# Minibinder mutations against Salmonella newport GhoS

The binder covered a mixed surface on the endoribonuclease GhoS from Salmonella newport: the positively charged end of a helix, neighbouring strands rich in serine, and a loop with exposed hydrophobic side chains. Every structure and binding outcome described here was predicted by computation, and none was measured.

Target sequence: MSCESVSGKRKSRAVAQPVNGCQITSGGVFPASDIVKFPEITNQMGLFMTKFTVRVELHAATADDYEELHNKMKRKGFKRTLSNGEGISYQLPDAEYSYSGDITRKEVLRKAYDAAETVKEDPAILVTESAGRSWRGLNKS

Starting binder, 91 residues: QGYGANFELYEEGDEYIIKVSLFNDDKEKAKEAIEKLAKDVVKKFGLKEEPVVEPDPSEKDWYLVTIRVKENVEKIVEFLNKKAEELEKSQ

The predicted pose of the binder on its target:
Amino acid sequence: MSCESVSGKRKSRAVAQPVNGCQITSGGVFPASDIVKFPEITNQMGLFMTKFTVRVELHAATADDYEELHNKMKRKGFKRTLSNGEGISYQLPDAEYSYSGDITRKEVLRKAYDAAETVKEDPAILVTESAGRSWRGLNKS
Amino acid sequence: QGYGANFELYEEGDEYIIKVSLFNDDKEKAKEAIEKLAKDVVKKFGLKEEPVVEPDPSEKDWYLVTIRVKENVEKIVEFLNKKAEELEKSQ
Repeated sequence: MSCESVSGKRKSRAVAQPVNGCQITSGGVFPASDIVKFPEITNQMGLFMTKFTVRVELHAATADDYEELHNKMKRKGFKRTLSNGEGISYQLPDAEYSYSGDITRKEVLRKAYDAAETVKEDPAILVTESAGRSWRGLNKS
Repeated sequence: QGYGANFELYEEGDEYIIKVSLFNDDKEKAKEAIEKLAKDVVKKFGLKEEPVVEPDPSEKDWYLVTIRVKENVEKIVEFLNKKAEELEKSQ
């Protein structure tokens, strides 16, 4: 069971997992907002927003280079945060980004590369089309 | 470059929640663009609930519009994607 907003199901699933399976945490010390479920939008709606997680590695880079990377990436629509279903945002690990849109994985890679290469040559970039994302230990934004 | 656009879509009860966030180096441009987008979507689809426009709480200098609808979500998302594409190409 993922925190992805795309699963082809739109009802009862959210109800069947109130606090969304997050009751499976031992001790229950996590606020419900730390365990995130997104309803899924599938291609049966004729238009959907695909979610991507993007990681960028700059080679031989300084902290200042990564700060510049973050600024370049946001100009291309990449956020450094994830939001849960209640609108609470959490900060992704360094050099990871979230992007959503009606866009292909290949074009997301192009957008990220165009930003990253202006900072350092030959960046390593991984784009994953996310079926879901679950997290623990991320700071609230 | 023009605008950065970021989307979220999820369900809450019997509603769909559509969030569009815009960034521009000139934050007044981002604010104006998100306000115009909100007006355009209301006008295009005759929305009953007024979209909520606010500075994006998740990221500095982004502006967010939240749209709550029970129907027409596919057409609304298609419209918003087209508008975002236009904004990304504008300078």

At the start, the binder's first strand lay against target Met49, Ser83 and Ser100. Its second strand and nearby loops met target Lys74, Arg75 and Lys79, while its second helix reached target Leu47 and Lys111. Each mutant was made from, and compared with, the best binder so far, called the parent.

## p.Phe23Leu

What p.Phe23Leu did was sharply reduce predicted binding. On the second strand, Phe23 had rested against target Lys74 and Arg75; with leucine, the binder could not be placed reliably. A broad ring probably covered those long side chains better than a shorter, branched group.

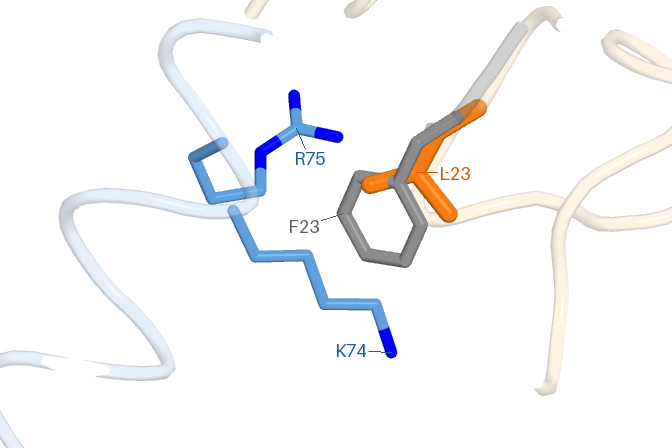
Close-up of p.Phe23Leu with target Lys74 and Arg75, showing the old side chain in gray, the new one in orange and target residues in blue. In every panel, a dashed line is a polar contact in that particular model; the discussion ignores those that don't recur across predictions.

## p.Phe7His

With p.Phe7His, predicted affinity roughly matched the parent's, and the parent was retained. Histidine preserved this first-strand position's packing on target Met49 and its backbone hydrogen bond to Ser100, adding a bond between the two backbones. Binder Asn6 and Glu8 lost hydrogen bonds to target Ser98 and Ser83, respectively, perhaps cancelling the gain.

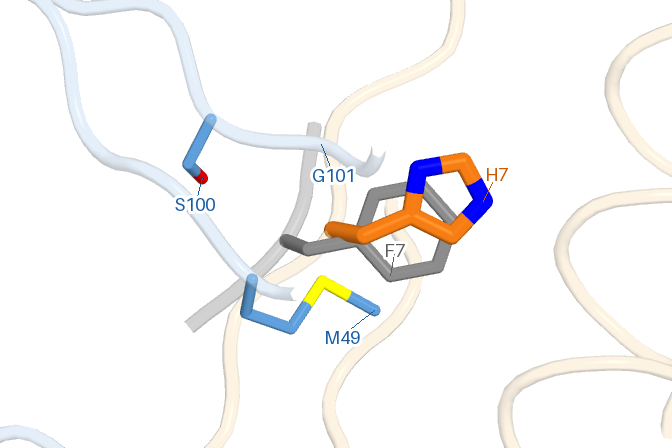
p.Phe7His beside target Met49, Ser100 and Gly101.

## p.Asn6Arg

The p.Asn6Arg mutant was predicted to bind far more weakly than the parent, and it had no dependable docked position. Asn6, on the first strand, had hydrogen-bonded to the backbone of target Gly77 and Ser98 and leaned on Lys79. Arginine was probably too long for that arrangement, and it brought positive charge toward a lysine.

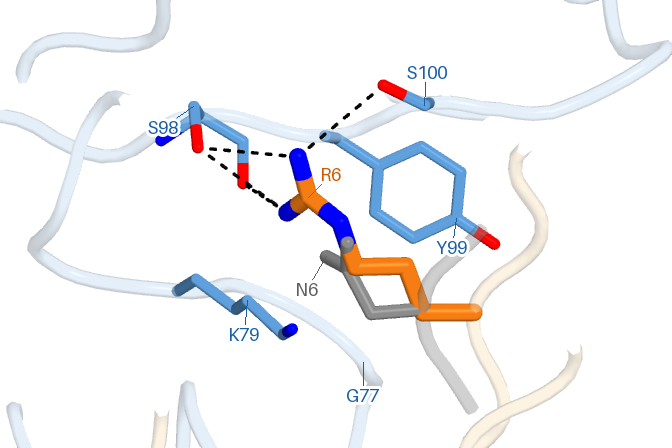
p.Asn6Arg with target Gly77, Lys79, Ser98, Tyr99 and Ser100.

## p.Ser58Gly

p.Ser58Gly was favorable for predicted binding, and the mutant became the parent. Serine in this binder loop had pressed against target Thr81, whereas glycine only brushed Thr81, Ser89 and Ser141. The contacts did not explain the gain, though glycine may have let the loop bend more comfortably.

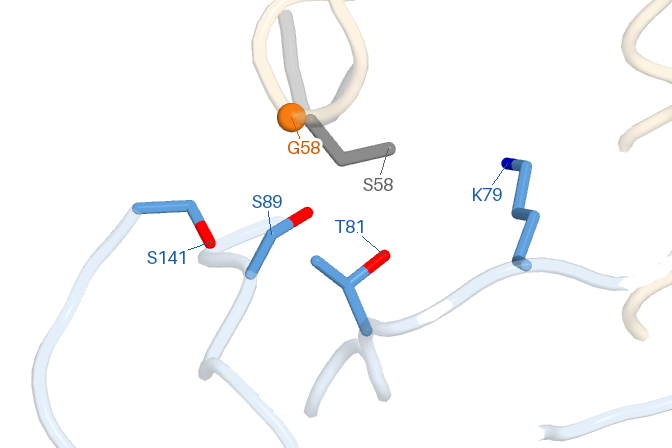
p.Ser58Gly near target Lys79, Thr81, Ser89 and Ser141.

## p.Ala5Leu

p.Ala5Leu left computed binding about as it was and was not kept. Alanine and leucine alike only grazed target Gly77 and Tyr99 from the first strand, so the extra bulk apparently found nothing to fill. A new hydrogen bond from binder Ser21 to target Lys79 brought no evident benefit.

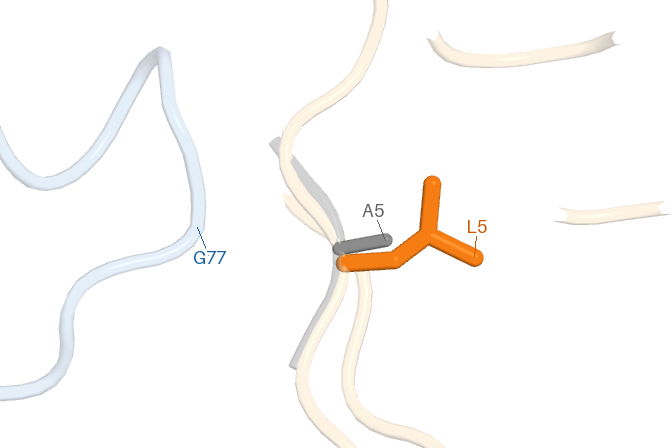
p.Ala5Leu next to target Gly77.

## p.Glu59Asp

With p.Glu59Asp, predicted affinity increased, and the mutation was carried forward. The loop glutamate had lain against target Lys79 and Thr81 and hydrogen-bonded to Arg80 and Thr81; aspartate barely reached Lys79. Elsewhere, binder Asp61 gained a salt bridge with target Lys74, and binder Leu9 met target Ile41. The shorter side chain may have allowed a better overall fit.

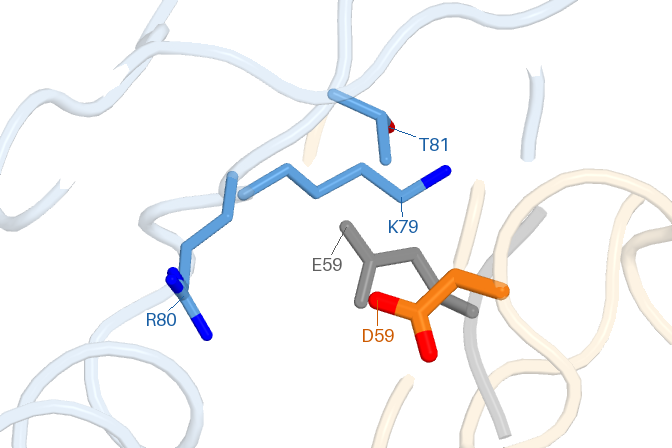
p.Glu59Asp with target Lys79, Arg80 and Thr81.

## p.Ala5Glu + p.Glu11Lys

The p.Ala5Glu + p.Glu11Lys mutant was a much weaker binder than the parent in the prediction, with no trustworthy placement on the target. Both positions lay on the first strand, where Ala5 had been peripheral and Glu11 had rested on target Ile41. One mutation added a charge and the other reversed one, and their effects could not be separated.

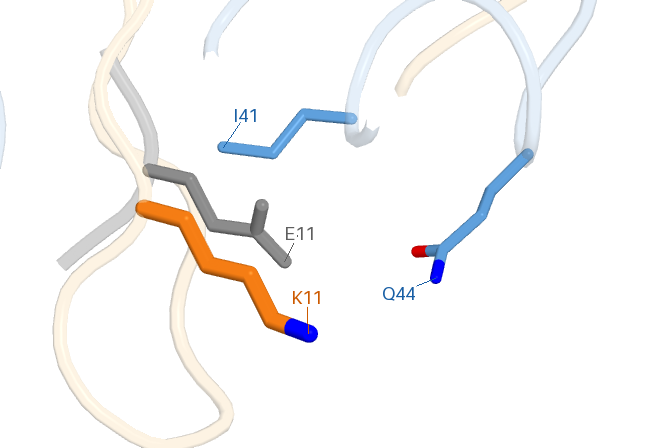
The p.Glu11Lys site near target Ile41 and Gln44.

## p.Asn6Asp + p.Glu88Met

p.Asn6Asp + p.Glu88Met was strongly unfavorable for predicted binding. Asp6 traded asparagine's bonds to the target backbone for salt bridges with Lys51 and Lys79 and a hydrogen bond to Ser100. On the second helix, position 88 lost its salt bridge to target Lys111 and met Met49 instead. The binder shifted, pulling its Trp62 off target Lys74 and Gly77. Aspartate lacks asparagine's hydrogen-bond donor, which may have mattered, but neither mutation was tested alone.

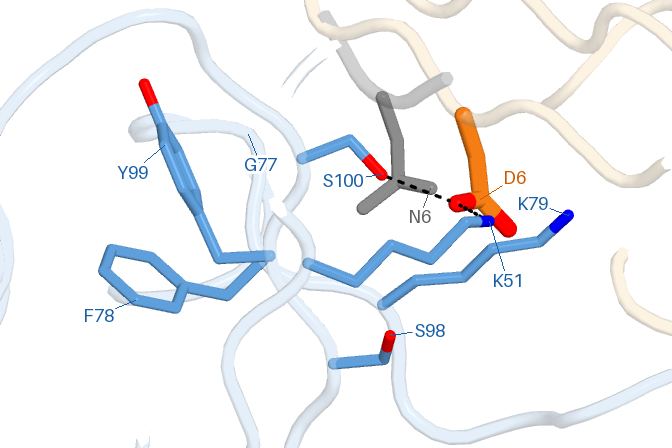
The p.Asn6Asp site with target Lys51, Gly77, Lys79, Ser98 and Ser100.

## p.Asp25Lys + p.Pro57Trp

Together, p.Asp25Lys + p.Pro57Trp greatly reduced predicted binding and left the binder's position uncertain. Asp25 had formed a salt bridge with target Arg75, while Pro57, in another loop, had only skimmed target Ser141. Lysine could have repelled the arginine, or replacing proline with bulky tryptophan could have distorted that loop.

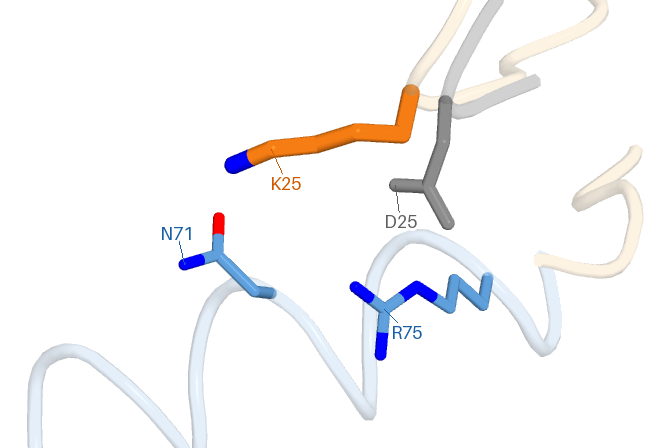
The p.Asp25Lys site near target Asn71 and Arg75.

## p.Trp62Phe

With p.Trp62Phe, computed affinity decreased relative to the parent. The loop tryptophan had spanned target Lys74, Gly77, Phe78 and Lys79, but phenylalanine reached only the lysines. Binder Glu8 and Tyr10 also lost their hydrogen bonds to target Ser83. The larger ring system seemed necessary to cover this patch fully.

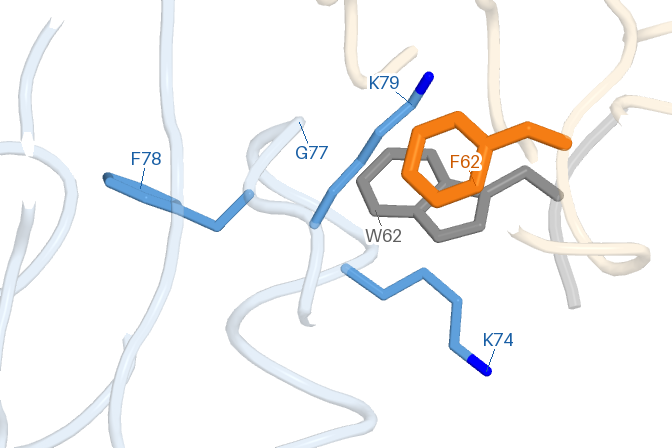
p.Trp62Phe against target Lys74, Gly77, Phe78 and Lys79.

## p.Phe23Glu

The p.Phe23Glu mutant was predicted to be a weaker binder than the parent. Glutamate still lay against target Lys74 and Arg75 and added a salt bridge to Arg75, but binder Leu9, Asp25 and Trp62 each lost some packing. Charge pairing may explain why the drop was smaller than with leucine, although neither replaced the aromatic ring.

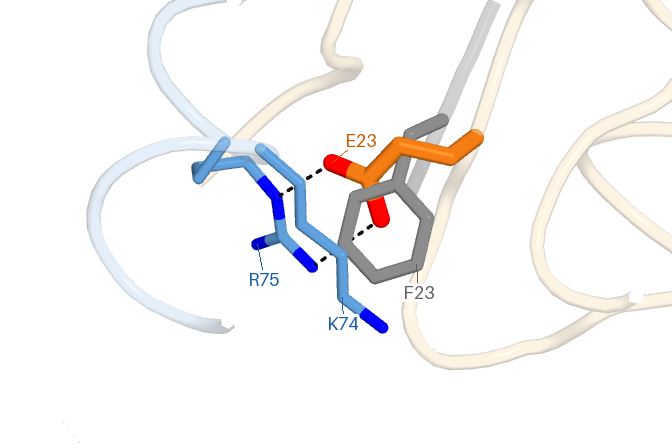
p.Phe23Glu against target Lys74 and Arg75.

## p.Glu88Ser

p.Glu88Ser was roughly neutral for predicted binding and was not adopted. Serine gave up the second helix's salt bridge to target Lys111 and found no lasting partner. Binder Leu9 moved from target Ile41 to Met45, which binder Val73 also reached. The salt bridge therefore appeared dispensable.

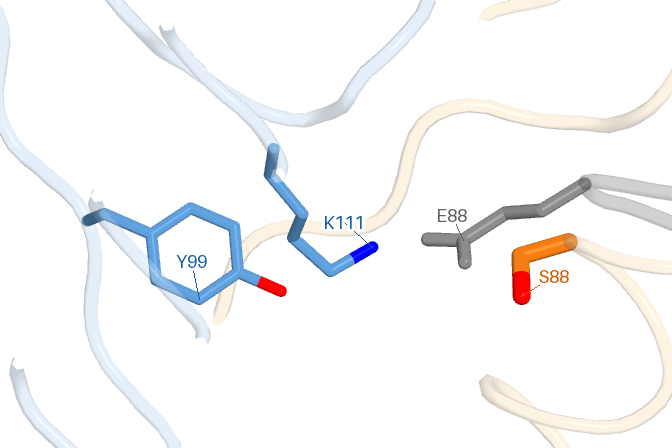
p.Glu88Ser near target Tyr99 and Lys111.

## p.Phe7Tyr

The effect of p.Phe7Tyr was to reduce predicted binding. Tyrosine kept phenylalanine's contacts and added packing on target Ser100, but binder Leu9 lost target Ile41, and binder Tyr10 lost its bond to the target Ser83 backbone. Since histidine had been tolerated, the trouble was probably tyrosine's extra length nudging the strand, rather than polarity itself.

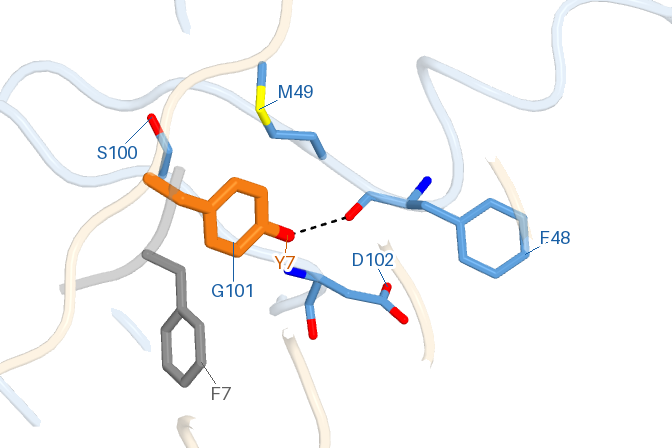
p.Phe7Tyr with target Phe48, Met49, Ser100, Gly101 and Asp102.

## p.Asp61Asn

With p.Asp61Asn, predicted affinity fell far below the parent's, and no convincing complex emerged. The loop aspartate had formed a salt bridge with target Lys74. Asparagine is nearly the same shape but uncharged, which suggested that the negative charge was what counted.

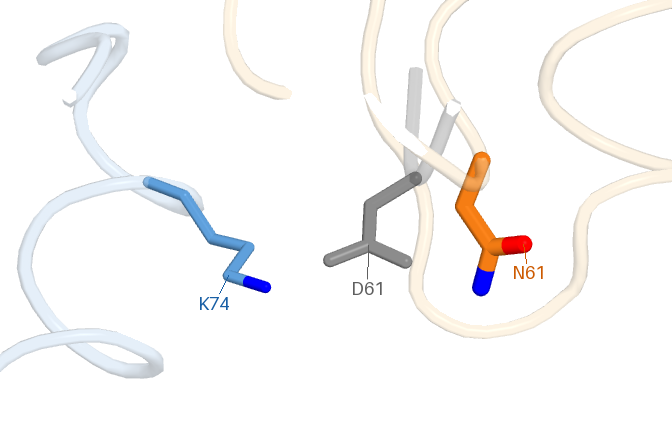
p.Asp61Asn beside target Lys74.

## p.Glu74Trp + p.Glu88Ile

The p.Glu74Trp + p.Glu88Ile mutant was expected to bind much more weakly than the parent. On the second helix, binder Glu74 had rested on target Phe48, whereas tryptophan met Pro39 and Glu40. Ile88 lost the salt bridge to target Lys111, and the whole binder shifted. The tolerance of serine at 88 cast suspicion on the bulky tryptophan, though isoleucine could also have contributed.

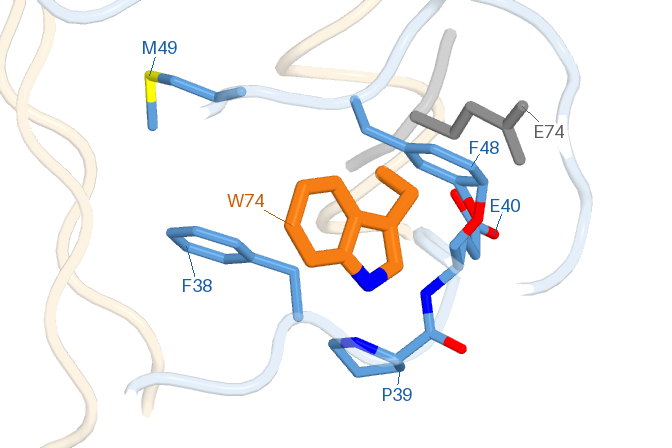
The p.Glu74Trp site with target Phe38, Pro39, Glu40, Phe48 and Met49.

## p.Tyr10Phe

p.Tyr10Phe was favorable for computed binding and passed into the parent. Removing the hydroxyl cost this first-strand residue its hydrogen bond to the target Ser83 backbone, but the ring stayed on Ser83 and Gly85 and extended to Asn84. Binder Glu8 now packed on target Ser83 and bonded to its backbone, apparently taking over the polar role.

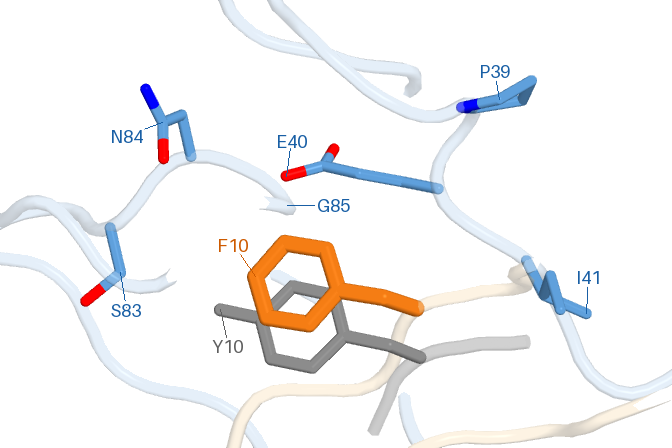
p.Tyr10Phe with target Glu40, Ile41, Ser83, Asn84 and Gly85.

## p.Asp59Glu

The reversal p.Asp59Glu reduced predicted binding, so aspartate stayed. Glutamate regained its packing and hydrogen bonds along target Lys79, Arg80 and Thr81. However, binder Asp61 lost its salt bridge to target Lys74, and binder Glu11 and Glu12 left target Ile41 and Phe38, respectively. This supported the idea that the longer side chain made local contacts at the expense of better ones.

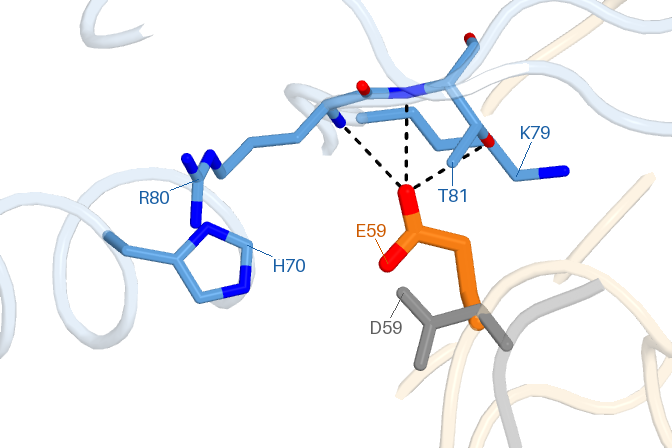
p.Asp59Glu with target His70, Lys79, Arg80 and Thr81.

## p.Leu9Ile + p.Glu78Lys

With p.Leu9Ile + p.Glu78Lys, predicted affinity increased, and both mutations were kept. Like leucine, Ile9 sat against target Ile41 and Met49, and its backbone now hydrogen-bonded to that of Ile41. On the second helix, Lys78 lay on target Phe48, where glutamate had made no lasting contact. Isoleucine suits strands and lysine's long chain can cover a ring, so either or both may have helped.

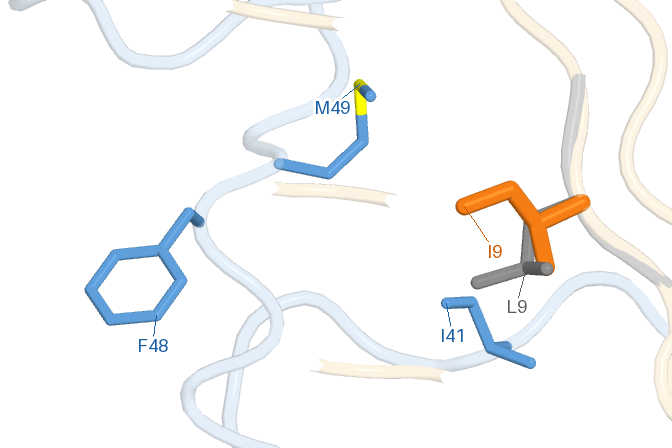
The p.Leu9Ile site with target Ile41, Phe48 and Met49.

## The resulting binder

The best design carried p.Leu9Ile + p.Tyr10Phe + p.Ser58Gly + p.Glu59Asp + p.Glu78Lys. It was predicted to bind far better than the starting binder, and its interface was modelled with confidence.

Final sequence: QGYGANFEIFEEGDEYIIKVSLFNDDKEKAKEAIEKLAKDVVKKFGLKEEPVVEPDPGDKDWYLVTIRVKENVEKIVKFLNKKAEELEKSQ

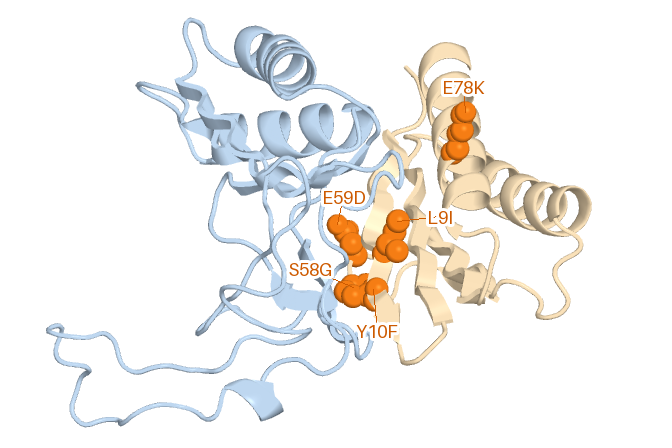
The whole final complex, with the target in pale blue, the binder in pale orange and side chains that differ from the start as orange spheres.

## What the target wanted from a binder

Around target Lys74, Arg75 and Lys79, the predictions favored large aromatic rings backed by acidic residues. Binder Phe23 and Trp62 supplied the packing, and Asp61 paired with Lys74. Binder Asp25 and Asp56 paired with Arg75 and Lys79, though neither was tested alone. The loop did best with glycine at 58 and the shorter acid at 59.

Along the first strand, the predictions favored a small amide at binder position 6 to bond to the target backbone, phenylalanine or histidine at 7 against target Met49, and phenylalanine at 10 over target Ser83 to Gly85. Binder Ile9 and Lys78 suited the hydrophobic loop around target Ile41, Phe48 and Met49, but were supported only as a pair. Binder positions 5 and 88 tolerated leucine and serine, respectively.

The changes to avoid, according to the predictions, were shrinking or removing the rings at binder positions 23 and 62, neutralizing Asp61, and placing arginine at 6 or tyrosine at 7. Extra contacts at one residue were a poor guide when they came with losses elsewhere in the interface.